Interviewer: Our subject is the surface this antibody covers on an ArsR family transcriptional regulator from Halobacteria. Here are the sequences, with residues counted sequentially along each chain.

Target: MSTSETVTSDTSPESGWEPVRELPPSAKLVAKVLEYNGSLTQSQLAEETLLPPRTVRYALSRLEEVGVVESRFSFADARKRIYSLTIE

Starting antibody: VH: QVQLKQSGAELMKPGASVKISCKATGYTFTKYYMEWVKQRPGHGLEWIGEIYPRLGTTNYNEKFKGKATLTADTSSNTAYMQLSSLTSEDSAVYYCAREGDSYSSSGDGDEFLFWGQGTSVTVSS VL: DIQLTQSPASLSASVGETVTITCRASGNIFGRLAWYQQKQGKSPQLLVYNAIFLADGVPSRFSGSGSGTQYSLKINSLQPEDFGNYYCQHYKAPPLTFGGGTKLELK

Predicted starting complex, target first:
């Protein structure tokens, strides 16, 4: 653990959230909504974030690229993806 | 039944503008993205962009920014694409397409499920 | 931008044969891929979405497979109505792009 003088959010490479800091506000909102809800489908995320559905899709893409979000096919509908954070 | 009916063929002069319509019936127009696709003879398919009619928000392929303008009229359930400053490179068939259904058990709805019949635009050389 | 390389560009086959068309992505698209059929003078029609699911009304002789960067469309026991053009398309992130197409012709 670093002292407060030597540690900033920019220098904490083990924070699972650090890659989100540089993403657009839409990606930050999607990530936070997933943190609060656990796992959600794309349409549920659009409902929860009040973002246009494609804004949610593309935010998820950014989060997937940096490894913060993962998806699996839903148990309730095997053709529909469900998204969750990979981080705490 | 979902149907997308596009306006008829256009013969245009270079430098002009053209506005193509896509009339939607058989579904709630405001709930689904409308996609636009270009197909030149002997070339494949190119995505132009998309519009969400409820909000009027758009996403464009960077290649078509400044060339294409997408709008939607929710009172007439019609999407429009305007092409400006036409050149011979704009001669193509243009399609509208509706995204898939994410409101039922048919998946995430990101694919292009229903297509219009296409609108041919010919720009004289 | 993610580019899709579709192969072969053209393919000749006889009725009853099994053919496979491939689509390679320049980056991981996480199965966010569709296949379309386009017959001469017609609009494209969806065959497969999310790499592996058949669209409603598509015959079971069609199947999609793949993950990551490598995807395939297989057509078992070709029928006369299957000849035409085939395109893959990703919807991972904008810009959405299509493969260059495969022309499937009767031998």
């Amino acid at each position: 653990m670093s002292t407060s003088e030597t540690v900033t959010s920019d220098t904490s490479p083990e924070s699972g959230w650090e890659p989100v800091r540089e993403l657009p506000p839409s990606a930050k909102l999607v990530a936070k909504v997933l943190e609060y809800n656990g796992s959600l489908t794309q349409s549920q995320l659009a409902e929860e974030t009040l973002l246009p559905p494609r804004t949610v899709r593309y935010a998820l893409s950014r989060l997937e690229e940096v490894g913060v979000v993962e998806s699996r096919f839903s148990f309730a509908d095997a053709r529909k993806r469900i998204y969750s954070l990979t981080i705490e | 039944q979902v149907q997308l009916k596009q306006s008829g063929a256009e013969l245009m002069k270079p430098g002009a503008s053209v506005k193509i319509s896509c009339k939607a019936t058989g579904y709630t127009f405001t709930k689904y993205y409308m996609e636009w696709v270009k197909q030149r003879p002997g070339h494949g398919l190119e995505w132009i962009g998309e519009i969400y009619p409820r909000l009027g928000t758009t996403n464009y392929n960077e290649k078509f920014k400044g060339k294409a303008t997408l709008t939607a009229d929710t009172s007439s359930n019609t999407a429009y694409m305007q092409l400006s400053s036409l050149t011979s490179e704009d001669s193509a068939v243009y399609y509208c397409a509706r995204e898939g259904d994410s409101y039922s058990s048919s998946g995430d709805g990101d694919e292009f499920l229903f297509w219009g019949q296409g609108t041919s635009v010919t720009v004289s050389s | 931008d993610i580019q899709l390389t579709q192969s072969p560009a053209s393919l000749s086959a006889s009725v009853g044969e099994t053919v496979t068309i491939t689509c390679r992505a320049s980056g991981n698209i996480f199965g966010r891929l569709a296949w379309y059929q386009q017959k001469q003078g017609k609009s494209p029609q969806l065959l497969v979405y999310n790499a592996i699911f058949l669209a409603d009304g598509v015959p079971s002789r069609f199947s999609g497979s793949g993950s990551g960067t490598q995807y395939s469309l297989k057509i078992n026991s070709l029928q006369p109505e299957d000849f035409g053009n085939y395109y893959c398309q990703h919807y991972k992130a904008p810009p959405l792009t299509f493969g260059g197409g495969t022309k499937l012709e009767l031998k």

What does that surface look like?

Designer: It is rich in positive charge. Arg54, Arg57 and Arg62 lie on helices, alongside Tyr58, Ser61, Glu64 and Glu65, while Lys80 and Arg81 lie on a neighbouring loop and strand. VH brings acids: Glu35, Glu50, Glu99 and Asp110 all pair with target Arg54, and Asp108 pairs with target Arg81. VL covers the rest, largely through Phe30, Arg32, Phe53 and Lys92. All of this is computed, not measured: a model built the interfaces, and scoring them gave the predicted effects on binding.

Interviewer: Start with Y103K in CDR-H3. What does the tyrosine do?

Designer: Very little; VH Tyr103 only grazes target Lys80. With the mutation, predicted affinity holds about level, so the best design so far is still the starting one. Lys103 makes the same glancing contact. A position this lightly engaged probably has little to lose, even when two positive charges face each other.

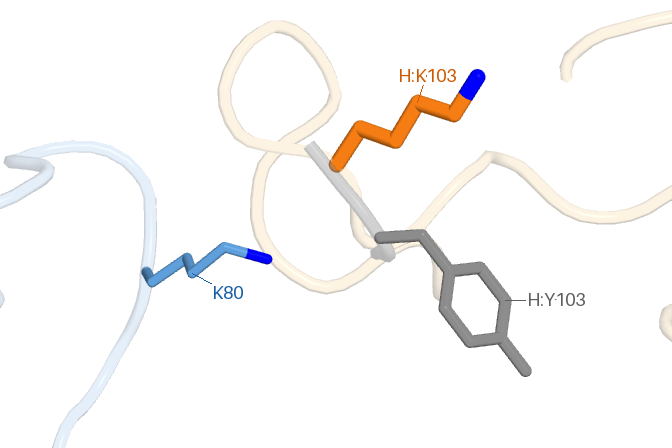
Y103K in VH, with the old side chain in gray, the new one in orange and target Lys80 in blue. The close-ups each come from a single predicted structure, whose polar contacts are dashed; some don't hold up in repeat predictions, and the text doesn't count them.

Interviewer: Next, a pair: L55Q in CDR-H2 and K92Y in CDR-L3.

Designer: VH Leu55 rests against target Pro52. VL Lys92 hydrogen-bonds to target Ser61 and forms a salt bridge with target Glu65. Together the mutations leave the predicted affinity roughly unchanged, and neither is kept. Gln55 touches target Leu50 and Pro52 only lightly, while Tyr92 keeps hydrogen bonds to Ser61 but gives up the salt bridge. That bridge may therefore matter little, though a paired change cannot prove it.

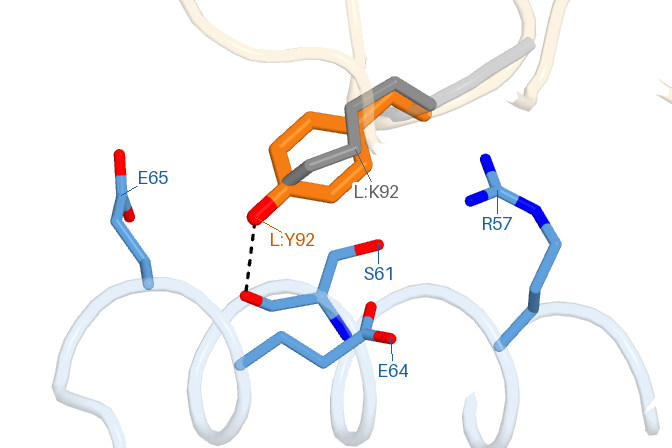
K92Y in VL, shown with target Arg57, Ser61, Glu64 and Glu65.

Interviewer: What about E50I in CDR-H2 with D108I in CDR-H3?

Designer: Both remove an acid. VH Glu50 has a salt bridge with target Arg54 and a hydrogen bond to target Tyr58; VH Asp108 has a salt bridge with target Arg81 and also bonds to its backbone. The predicted effect is strongly negative, and the starting antibody remains the reference. The model no longer offers a pose worth trusting, so there are no new contacts to read. Isoleucine cannot answer an arginine's charge, which is the likely problem, but the two losses can't be separated.

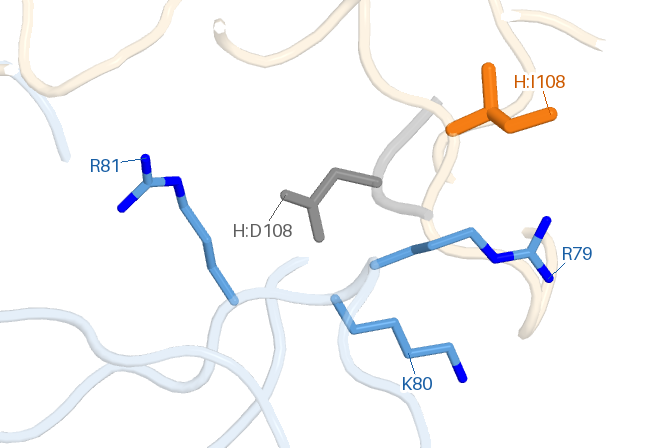
D108I in VH, shown with target Arg79, Lys80 and Arg81.

Interviewer: And N59F in CDR-H2?

Designer: VH Asn59 sits at the edge, lightly touching target Arg54 and Tyr58. Predicted affinity barely moves, and the mutation is dropped. Yet Phe59 does lie against both residues, so the contacts don't explain why the added packing brings no gain.

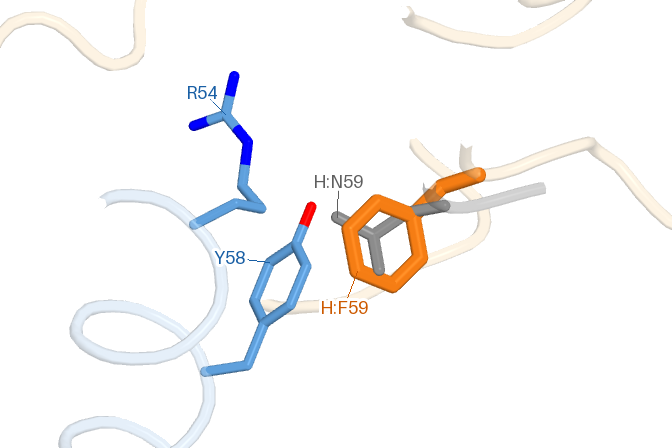
N59F in VH, shown with target Arg54 and Tyr58.

Interviewer: E99K reverses a charge in CDR-H3. What is at stake?

Designer: The salt bridge between VH Glu99 and target Arg54. Predicted affinity falls a long way, so Glu99 stays. Lys99 still lies against Arg54, but now positive faces positive, and that repulsion is the probable cause.

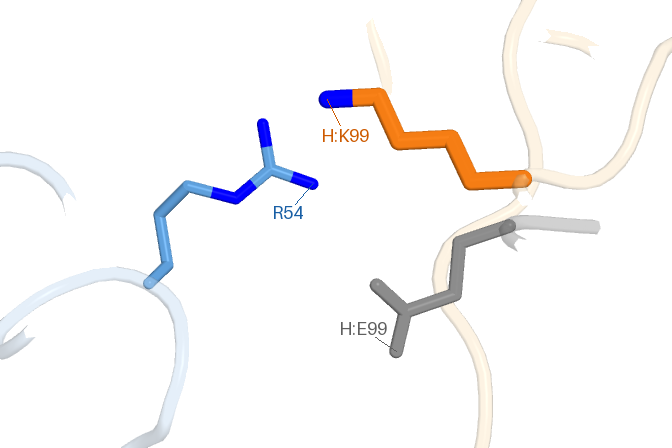
E99K in VH, shown with target Arg54.

Interviewer: Then E35W in CDR-H1, a large aromatic in place of another acid.

Designer: VH Glu35 also forms a salt bridge with target Arg54. Here the predicted effect is negative, though less severely so, and the starting antibody is again retained. Trp35 finds no lasting contact with the target, and Asp108 loses its hold on Arg81. An uncharged ring probably can't replace the acid's attraction to arginine.

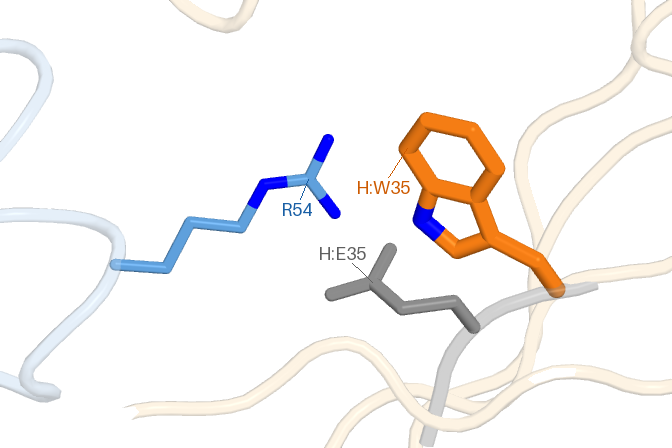
E35W in VH, shown with target Arg54.

Interviewer: S105H, back in CDR-H3?

Designer: VH Ser105 comes only marginally near target Asp77 and Arg79. The mutation makes no real difference to predicted affinity, and it isn't carried forward. His105 settles on nothing in the target. Nearby contacts are both gained and lost, which may be why the result is flat.

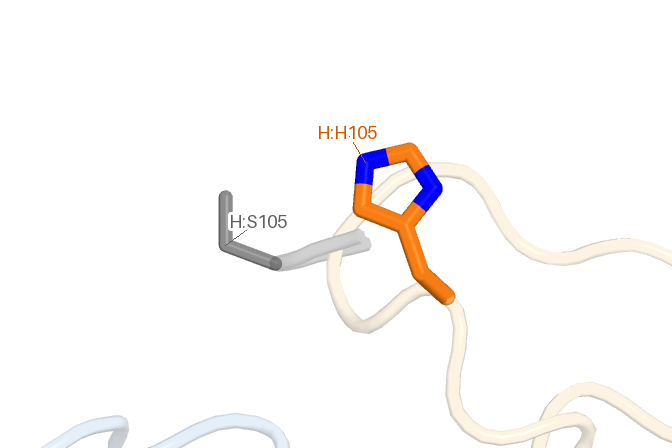
S105H in VH, with the old binder laid onto the new pose and no target residue close enough to be drawn.

Interviewer: Two residues along is G107S. What does the glycine touch?

Designer: VH Gly107 skims target Asp77, Arg79 and Lys80. Predicted affinity rises, and the mutation is kept, so the best design so far now carries G107S. The contacts don't really say why: Ser107 also only skims Arg79 and Lys80, Ser105 now rests against Asp77, and Asp108 even loses its salt bridge with Arg81.

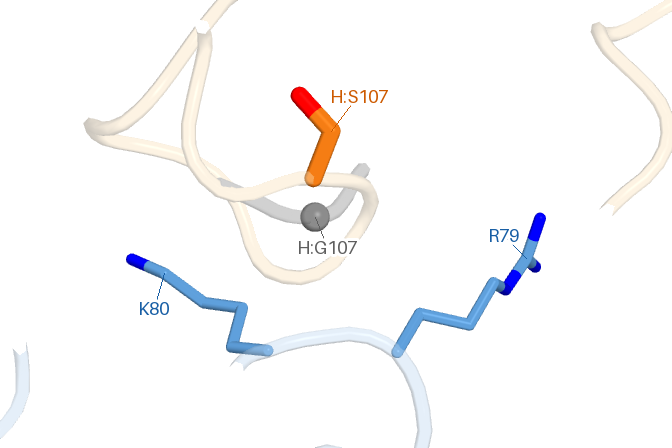
G107S in VH, shown with target Arg79 and Lys80.

Interviewer: On top of that comes R32Y in CDR-L1.

Designer: VL Arg32 has mixed company. It forms a salt bridge with target Glu64 and a hydrogen bond to target Tyr83, but it also sits close to two like charges, target Arg57 and Arg81. The predicted effect is positive, and R32Y joins G107S in the best design so far. Tyr32 hydrogen-bonds to Arg57, Glu64 and Tyr83 and lies against Arg57, Glu64 and Arg81. Tyrosine likely helps by removing the charge clash while staying polar.

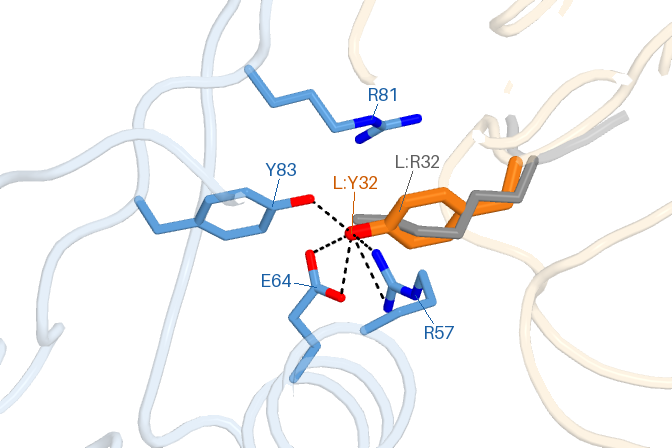
R32Y in VL, shown with target Arg57, Glu64, Arg81 and Tyr83.

Interviewer: Now Y33K in CDR-H1 together with F53Y in CDR-L2.

Designer: VH Tyr33 lies on target Pro53 and Arg54 and hydrogen-bonds to the backbone of Arg54. VL Phe53 covers target Phe73 and Arg79. For the pair, predicted affinity drops sharply, and both originals stay. No reliable pose comes out, so new contacts can't be described. Lysine brings positive charge towards Arg54 and lacks tyrosine's ring, a plausible cause, but F53Y can't be cleared.

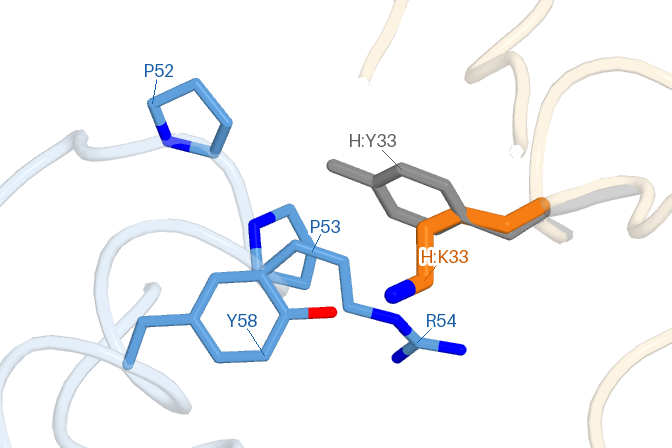
Y33K in VH, with the variant laid onto the earlier design's pose and target Pro52, Pro53, Arg54 and Tyr58 drawn.

Interviewer: Another VL pair: G31K in CDR-L1 and A93L in CDR-L3.

Designer: VL Gly31 offers a backbone hydrogen bond to target Arg81, and VL Ala93 just reaches target Tyr58 and Ser61. With both changed, predicted affinity climbs again. The best design so far now has G107S, R32Y, G31K and A93L. Lys31 keeps the same backbone bond, while Leu93 packs against Tyr58, Ser61 and Arg62. The larger greasy side chain may be what helps, but nothing isolates it from G31K.

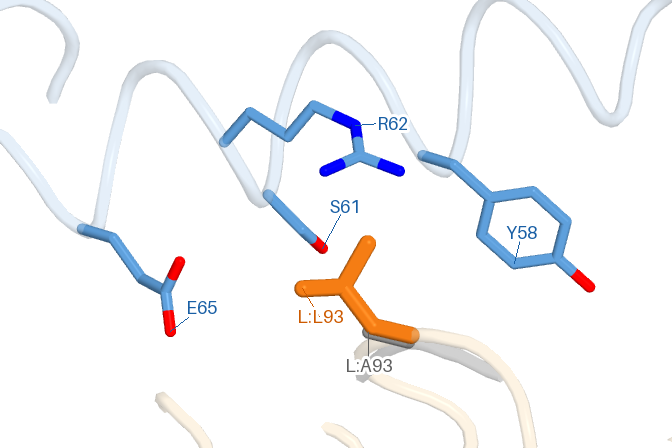
A93L in VL, shown with target Tyr58, Ser61, Arg62 and Glu65.

Interviewer: Tyr33 comes up again as Y33D, paired with F30I in CDR-L1.

Designer: VH Tyr33 still has its contacts with Pro53 and Arg54. VL Phe30 lies against target Glu64 and Glu65, and its backbone bonds to Arg81. The pair has a negative predicted effect, so neither mutation is taken up. Asp33 touches Arg54 but not Pro53, and Ile30 keeps Glu64 and the backbone bond but not Glu65. Each side chain gives up an aromatic ring and some contact, which may be the reason; the shares are unknown.

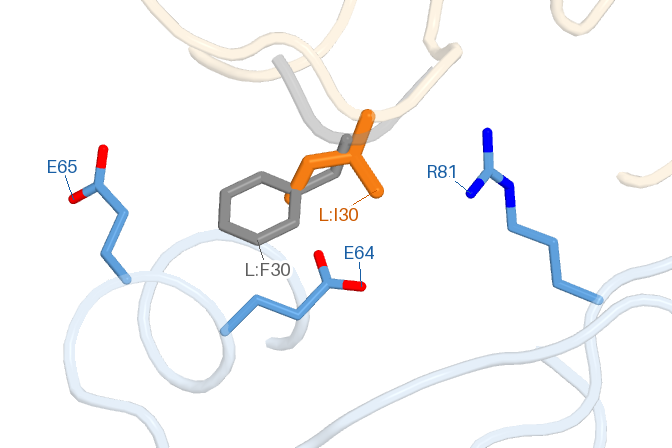
F30I in VL, shown with target Glu64, Glu65 and Arg81.

Interviewer: Y32F removes only a hydroxyl from the CDR-L1 tyrosine. What was that residue doing?

Designer: VL Tyr32 hydrogen-bonds to target Arg57, Glu64 and Tyr83 and packs on Arg57, Glu64 and Arg81. Without the hydroxyl, predicted affinity falls steeply, and Tyr32 stays. Phe32 still packs on Arg57 and Arg81, but all three hydrogen bonds are gone. The ring alone is apparently not enough among these polar neighbours.

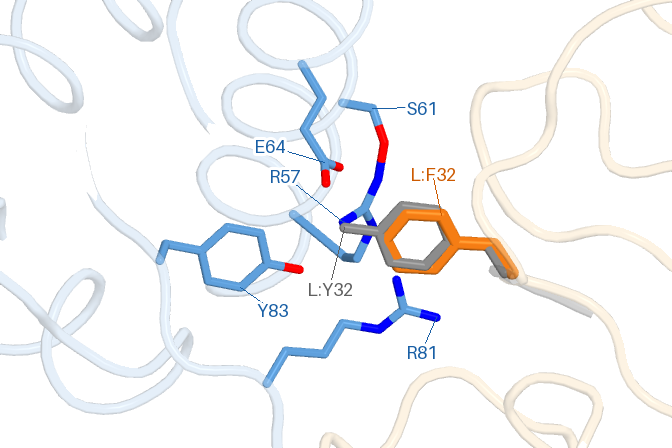
Y32F in VL, shown with target Arg57, Ser61, Glu64, Arg81 and Tyr83.

Interviewer: And S102A in CDR-H3?

Designer: VH Ser102 meets target Lys80 through a backbone hydrogen bond. Predicted affinity stays practically where it was, and the serine is retained. Ala102 has no steady contact with the target, so that single backbone bond probably contributes little.

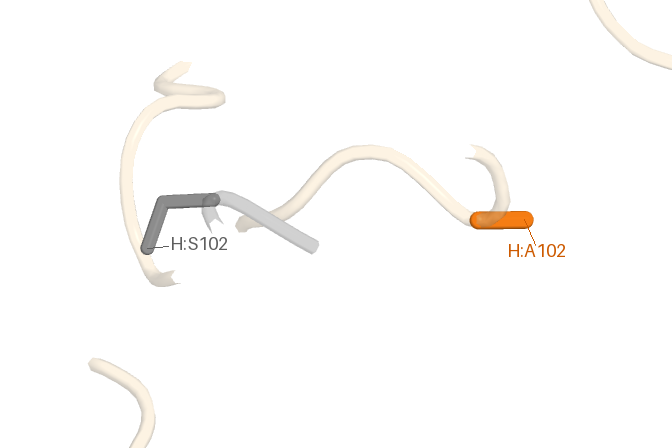
S102A in VH, with the old binder laid onto the new pose and no target residue close enough to be drawn.

Interviewer: Finally, Y32F returns, this time with L93Q.

Designer: Tyr32 has the contacts just described, and VL Leu93 packs on Tyr58, Ser61 and Arg62. The predicted effect is heavily negative, and both residues stay. Phe32 again lacks the hydrogen bonds, while Gln93 swaps its packing for one hydrogen bond to Ser61. Y32F alone already predicts a large loss, so what L93Q adds is unclear.

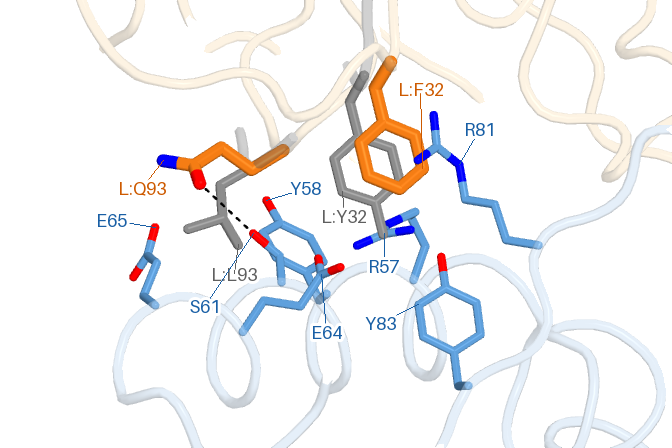
Y32F and L93Q in VL, shown with target Arg57, Tyr58, Ser61, Glu64, Glu65, Arg81 and Tyr83.

Interviewer: So which design ends up on top?

Designer: The one with G107S in VH and G31K, R32Y and A93L in VL. Its predicted affinity is far above the starting antibody's, and its modelled interface is confident.

Final antibody: VH: QVQLKQSGAELMKPGASVKISCKATGYTFTKYYMEWVKQRPGHGLEWIGEIYPRLGTTNYNEKFKGKATLTADTSSNTAYMQLSSLTSEDSAVYYCAREGDSYSSSSDGDEFLFWGQGTSVTVSS VL: DIQLTQSPASLSASVGETVTITCRASGNIFKYLAWYQQKQGKSPQLLVYNAIFLADGVPSRFSGSGSGTQYSLKINSLQPEDFGNYYCQHYKLPPLTFGGGTKLELK

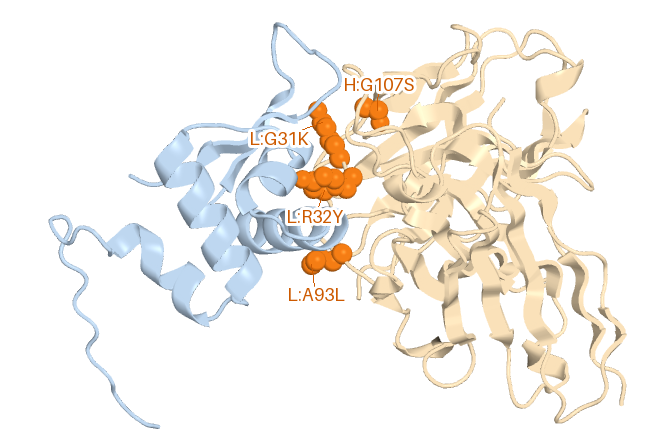
The whole final complex, with the target in pale blue, the binder in pale orange and the side chains that differ from the start as orange spheres.

Interviewer: What does this target want from a binder?

Designer: The predictions favor acids facing target Arg54. VH Glu35 and Glu99 each have a single mutation behind them, and reversing the charge at 99 costs more than losing it at 35. Glu50 and Asp108 look important too, but were only changed together. At VL 32, facing Arg57, Glu64 and Tyr83, the favored side chain is aromatic with a hydroxyl: tyrosine is predicted to beat both arginine and phenylalanine. An aromatic at VH 33, against Pro53 and Arg54, and a greasy side chain at VL 93, near Tyr58, are reasonable choices, though their evidence comes from paired changes. VH 59, 102, 103 and 105 tolerate the substitutions tried, and serine at VH 107 is favored for reasons the contacts leave open. What to avoid is added positive charge close to Arg54, loss of the acids that answer it, and a purely greasy ring at VL 32.